Shaping a nanobody against a C40 family peptidase

How does a binder grip a surface where exposed backbone lies beside aromatic rings? Backbone groups need well-aimed hydrogen bonds to replace the water they shed, while rings need close, complementary packing. This site on a C40 family peptidase from Nesterenkonia poses both demands. Every structure and outcome below is computed, and none comes from a measurement.

Target sequence: MVPASTTSESSSGGDGSVVGAAHDGLGTPYVWGGKDASGWDCSGFASWAYAQAGKDIPSNTYAMMDSMEQVSEPSPGDLVIQNGGAHVAIYVGNGQLIGANNPGVGTTMYSLDSPYWQTDMFLTA

Starting nanobody: QVQLVESGGGVVQPGRSLRLSCAASGSVSSLENMGWYRQAPGKQRELVASINIEYGYTNYADSVKGRFTISRDNSKNTMYLQMNSLKPEDTAVYYCYAVLNAYGLRSGEEPKIYWGQGTQVTVSS

Residues are numbered sequentially along each chain, without an antibody scheme. The nanobody uses its framework as well as its three binding loops, CDR1 to CDR3. Each trial is compared with the parent, the best design so far, and its changes are dropped unless stated otherwise.

1. Problem: What does P111I do in CDR3? Solution: Predicted binding is weaker. Binder Pro111 rests against target Trp117, whereas isoleucine meets neighbouring Tyr116 instead. Proline's ring restricts the backbone and often sits well on aromatic faces, so it may help position this loop.

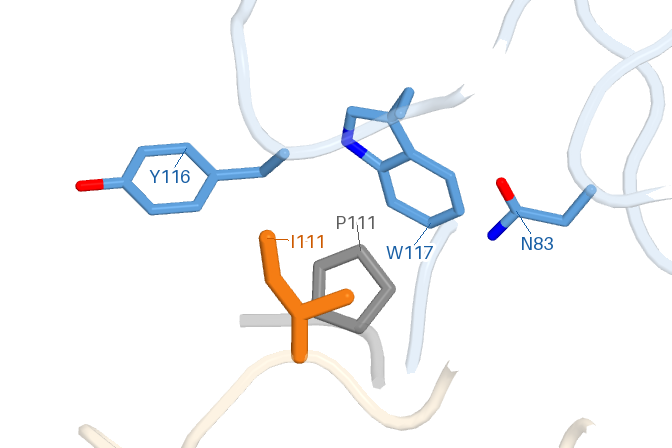
P111I beside target Tyr116 and Trp117, with the old side chain gray, the new one orange and target residues blue. Each close-up shows one of several predicted models, with close polar atoms joined by dashes; the text counts only contacts that most of the models share.

2. Problem: How does N33W/T58W/E110V, one change in each CDR, fare? Solution: The predicted loss is large. In the parent, Asn33 hydrogen-bonds to target Tyr62 and the backbone of Asn83 and Gly84. Binder Thr58 grazes target Tyr62, and binder Glu110 meets target Tyr116. The variant cannot be placed reliably. Tryptophan may crowd the polar site around position 33, though no change is isolated.

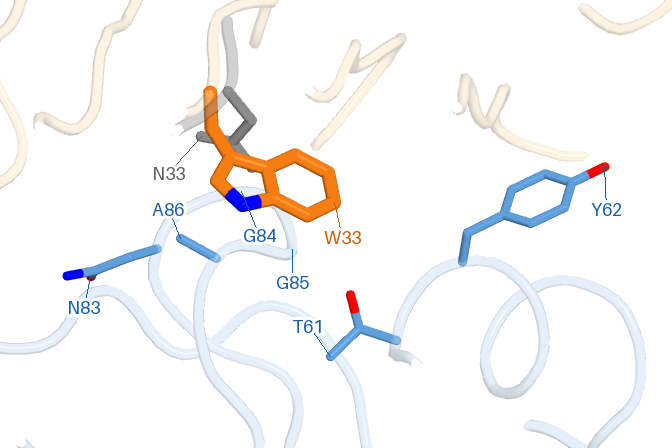
N33W near target Tyr62, Asn83 and Gly84.

3. Problem: What follows from N33P/S50T/V99F, again spanning the CDRs? Solution: The design is far less likely to bind, by the model, and its position is uncertain. Like Asn33, the parent's Ser50 hydrogen-bonds to target Tyr62 and Gly84, while binder Val99 fits against target Asn83 and Ala86. Proline cannot donate hydrogen bonds, and the other replacements add bulk, so any of them could contribute.

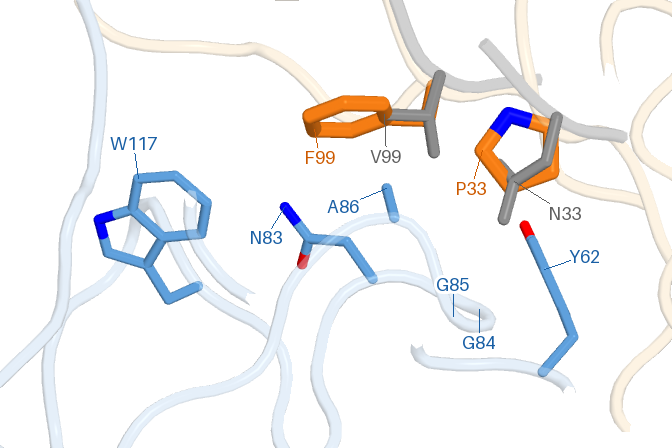
N33P/V99F near target Tyr62, Asn83, Gly84 and Ala86.

4. Problem: What about T58Y/V99Q/L105S, in CDR2 and CDR3? Solution: Predicted binding is much weaker, with no dependable arrangement to inspect. Polar side chains replace binder Val99, which lies against target Asn83 and Ala86, and binder Leu105, which meets target Asn102. Lost nonpolar packing is one possible cause, and the larger ring at binder position 58 is another.

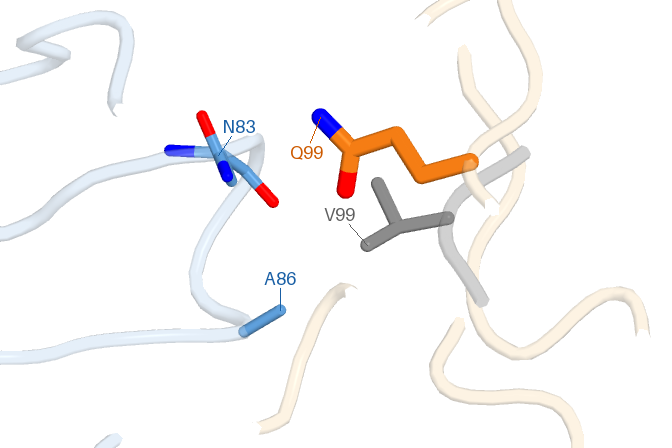
V99Q beside target Asn83 and Ala86.

5. Problem: Does I51Y/N59S/S107D, in the same two loops, alter the prediction? Solution: It gives a predicted loss. Binder Asn59 leans on target Tyr62 and Met65, which the shorter serine only brushes. Binder positions 51 and 107 stay peripheral, and Asn33 loses its bond to target Asn83. Reduced packing at 59 is a plausible contributor.

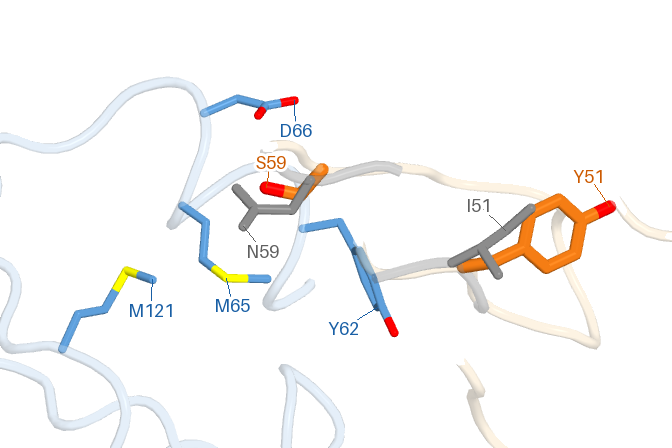
I51Y/N59S near target Tyr62, Met65 and Asp66.

6. Problem: What does S107Q do alone in CDR3? Solution: Predicted binding is essentially unchanged, so the parent stays. The longer glutamine settles against target Gly104, which serine hardly reaches, while binder Asn33 loses its bond to the backbone of target Asn83. These effects may cancel, or both may be minor.

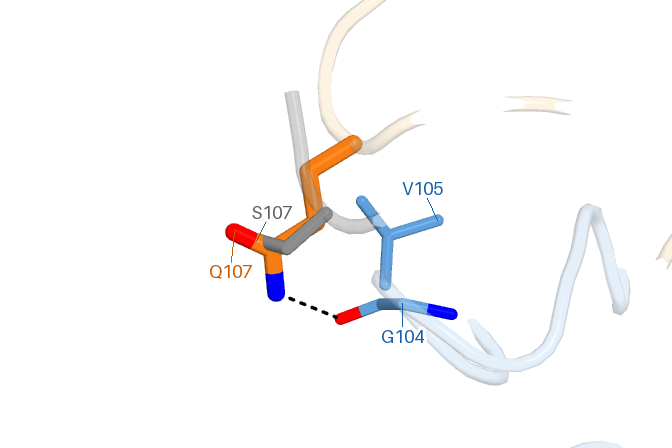
S107Q beside target Gly104 and Val105.

7. Problem: How does I51V/A102F/S107K, in CDR2 and CDR3, compare? Solution: By the model, it is less likely to bind. Phenylalanine at binder position 102 gives up target Tyr30, keeps Asn102, and adds Pro103 and Gly104. Binder Val51 remains marginal and Lys107 finds no steady partner. Contacts with target Ala86, Asn83 and Gln118 also drop away elsewhere, suggesting that the whole fit shifts.

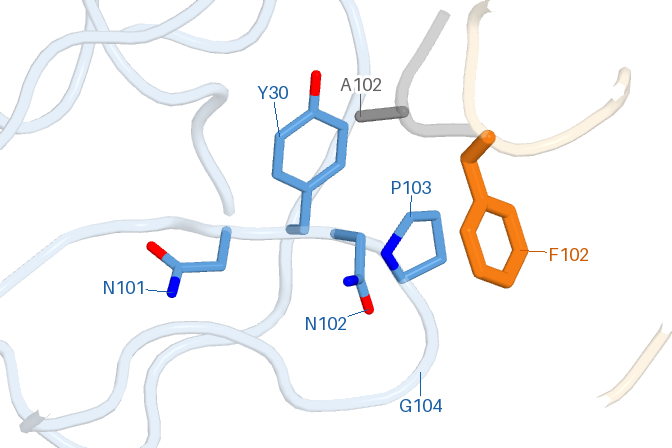
A102F near target Tyr30, Asn102, Pro103 and Gly104.

8. Problem: What happens with S50T/I51F/L105Y, also in CDR2 and CDR3? Solution: A large predicted loss follows, and the complex has no clear geometry. Threonine keeps the hydroxyl that binder Ser50 offers target Tyr62 and Gly84, but its extra methyl may disturb those bonds. The new rings at binder positions 51 and 105 could also be responsible.

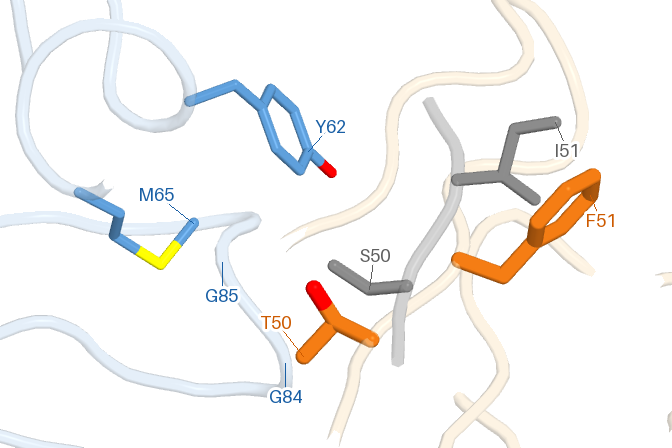
S50T/I51F near target Tyr62, Met65 and Gly84.

9. Problem: Where does N52L/A102G/I113M, in the same loops, lead? Solution: Binding is predicted to be far weaker. The parent's Asn52 meets target Tyr62, its Ala102 meets target Tyr30 and Asn102, and its Ile113 meets target Asn83 and Gln118. Glycine and methionine might loosen CDR3, but without a trustworthy placement the cause stays open.

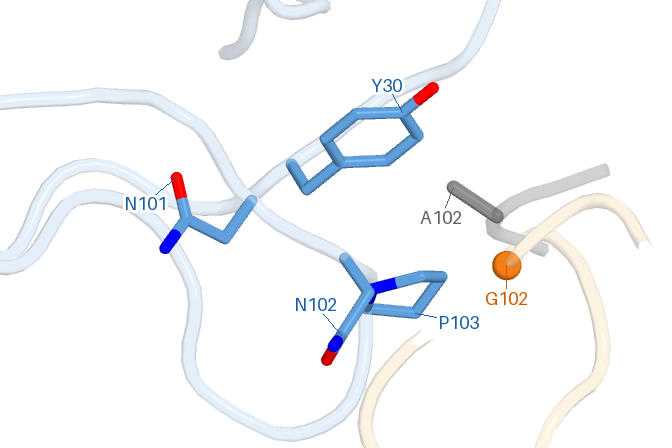
A102G beside target Tyr30 and Asn102.

10. Problem: What is the effect of N33K/I51W/I113S, across all three CDRs? Solution: The model makes binding far less likely and settles on no firm orientation. Lysine probably cannot reproduce the compact hydrogen bonding of binder Asn33. Serine also removes much of the surface that binder Ile113 offers target Asn83 and Gln118, while tryptophan adds bulk to CDR2.

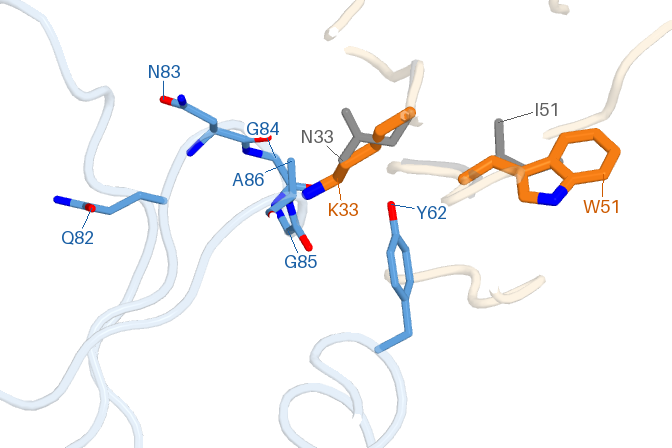
N33K/I51W laid onto the parent's pose, near target Tyr62, Asn83 and Gly84.

11. Problem: What comes of removing one CDR3 hydroxyl with Y103F? Solution: Predicted binding weakens. The ring still meets target Trp32 but leaves Pro103, and binder Ala102 parts from target Asn102. No hydrogen bond from this hydroxyl to the target appears in the parent, so its role may be to orient the ring or loop.

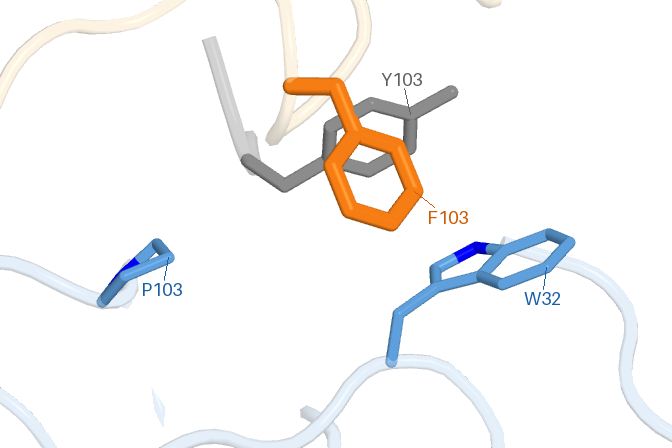
Y103F beside target Trp32 and Pro103.

12. Problem: What does N59F do in CDR2? Solution: It brings a predicted gain, and this design becomes the parent. Phenylalanine keeps asparagine's contacts with target Tyr62 and Met65 and also reaches Met121. Flexible, nonpolar methionines mould well around aromatic rings, so fuller coverage of this patch is the likely reason.

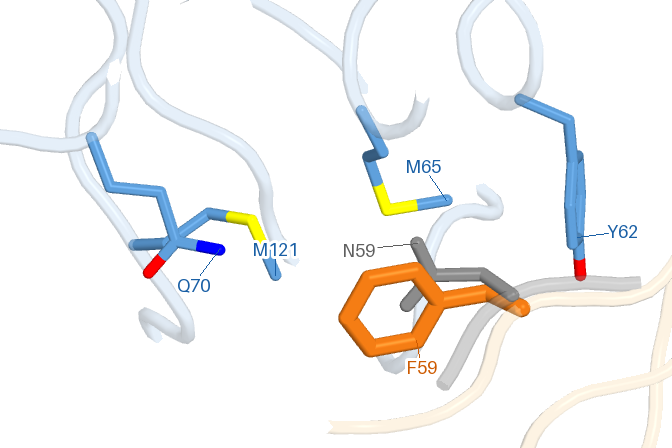
N59F near target Tyr62, Met65 and Met121.

13. Problem: How does V28I/N52E/G104L, one change per CDR, fare? Solution: Predicted binding is stronger, and all three changes carry forward. Binder Glu52 lies against target Tyr62, as asparagine does, while binder positions 28 and 104 have no steady contact before or after. Elsewhere, binder Arg106 gains target Pro103 and Gly104, and the backbone of binder Ser107 bonds to target Asn102. Binder Ala102 and Glu110 lose target Asn102 and Tyr116, respectively. Replacing glycine may reshape CDR3, but no single change can be credited.

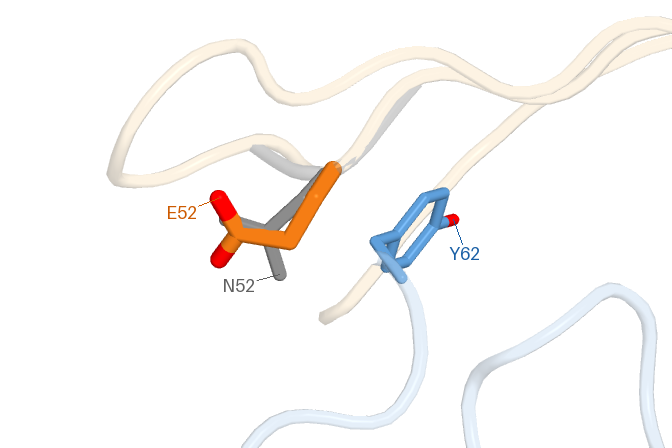
N52E beside target Tyr62.

14. Problem: What about S50D/S107L/P111G, in CDR2 and CDR3? Solution: The result is a large predicted loss, with no reliable docking arrangement. Aspartate puts a charge where binder Ser50 bonds to target Tyr62 and Gly84, and normally cannot donate a hydrogen bond. Glycine removes the ring lying against target Trp117. Either could hurt, as could leucine where the binder backbone bonds to target Asn102.

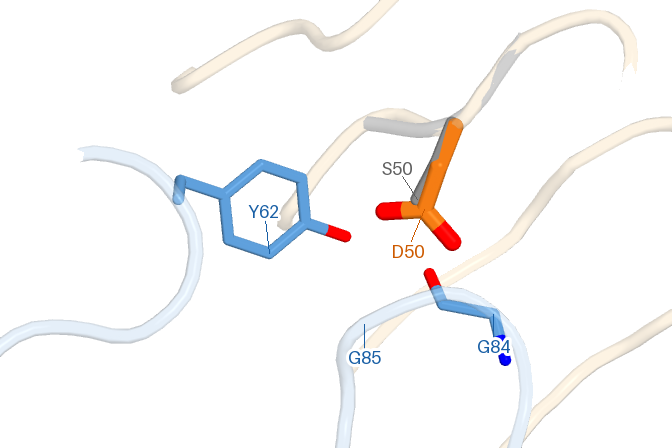
S50D laid onto the parent's pose, near target Tyr62, Gly84 and Gly85.

15. Problem: How does N33L/G108I/P111W, in CDR1 and CDR3, compare? Solution: It is much less likely to bind, by the model. Binder Ile108 now covers target Val105, Tyr116 and Trp117, and binder Trp111 adds target His87 and Asn101. Yet leucine, though close to asparagine in size, loses the hydrogen bonds to target Tyr62 and Gly84, and binder Ser50 sits less snugly against that tyrosine. Extra packing apparently cannot replace this polar network, although the bulkier CDR3 may carry its own cost.

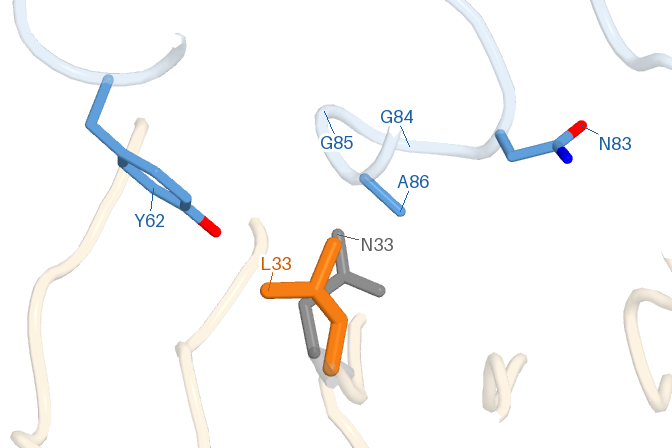
N33L near target Tyr62, Gly84, Gly85 and Ala86.

16. Problem: What does N101P/L105N/R106L do within CDR3? Solution: Predicted binding strengthens, and the changes are kept. Binder Asn105 preserves the contact with target Asn102 and adds a backbone-to-backbone hydrogen bond with target Gly104. Binder Leu106 keeps target Pro103 but releases Gly104. Binder Glu110 and Ile113 regain target Tyr116 and Gln118, while binder Ser107 loses its bond to target Asn102 and binder Glu109 leaves that tyrosine. Binder Pro101 has no steady target contact but may stiffen the loop. The individual contributions remain unresolved.

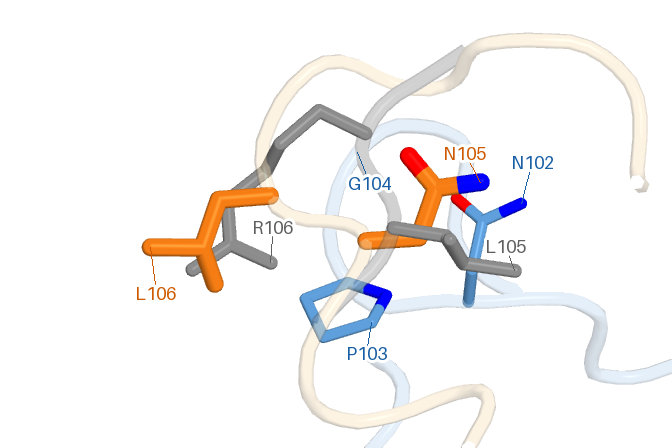
L105N/R106L beside target Asn102, Pro103 and Gly104.

The best design combines trials 12, 13 and 16 as V28I/N52E/N59F/N101P/G104L/L105N/R106L, and its predicted binding is far stronger than the starting nanobody's.

Final sequence: QVQLVESGGGVVQPGRSLRLSCAASGSISSLENMGWYRQAPGKQRELVASIEIEYGYTFYADSVKGRFTISRDNSKNTMYLQMNSLKPEDTAVYYCYAVLPAYLNLSGEEPKIYWGQGTQVTVSS

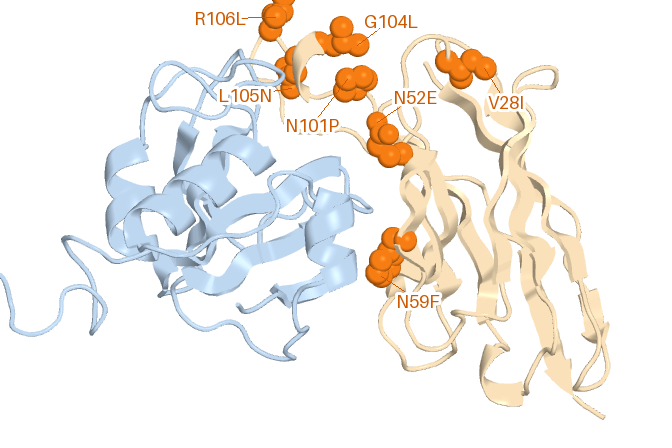
The final complex, with the target pale blue, the binder pale orange and side chains that differ from the start as orange spheres.

The predictions favor a polar core with nonpolar packing around it. Binder Asn33, Ser50, Tyr97 and framework Tyr37 all hydrogen-bond to the backbone of target Gly84, and the first two also bond to target Tyr62. In the framework, Tyr37 and Arg45 add bonds to target Asp120 and Gln118. Beside this core, phenylalanine at binder position 59 suits the target's methionine patch and is the only gain traced to a single change.

In the binder's CDR3, the predictions favor keeping the aliphatic Val99, Ala102 and Ile113, tyrosine at 103 and proline at 111, with a backbone that can bond to the target loop from Asn102 to Gly104. They argue against bulky, charged or nonpolar replacements at binder positions 33 and 50: every design altered there suffers a large predicted loss, though always alongside other changes. Above all, they discourage trading the core's hydrogen bonds for more contact surface.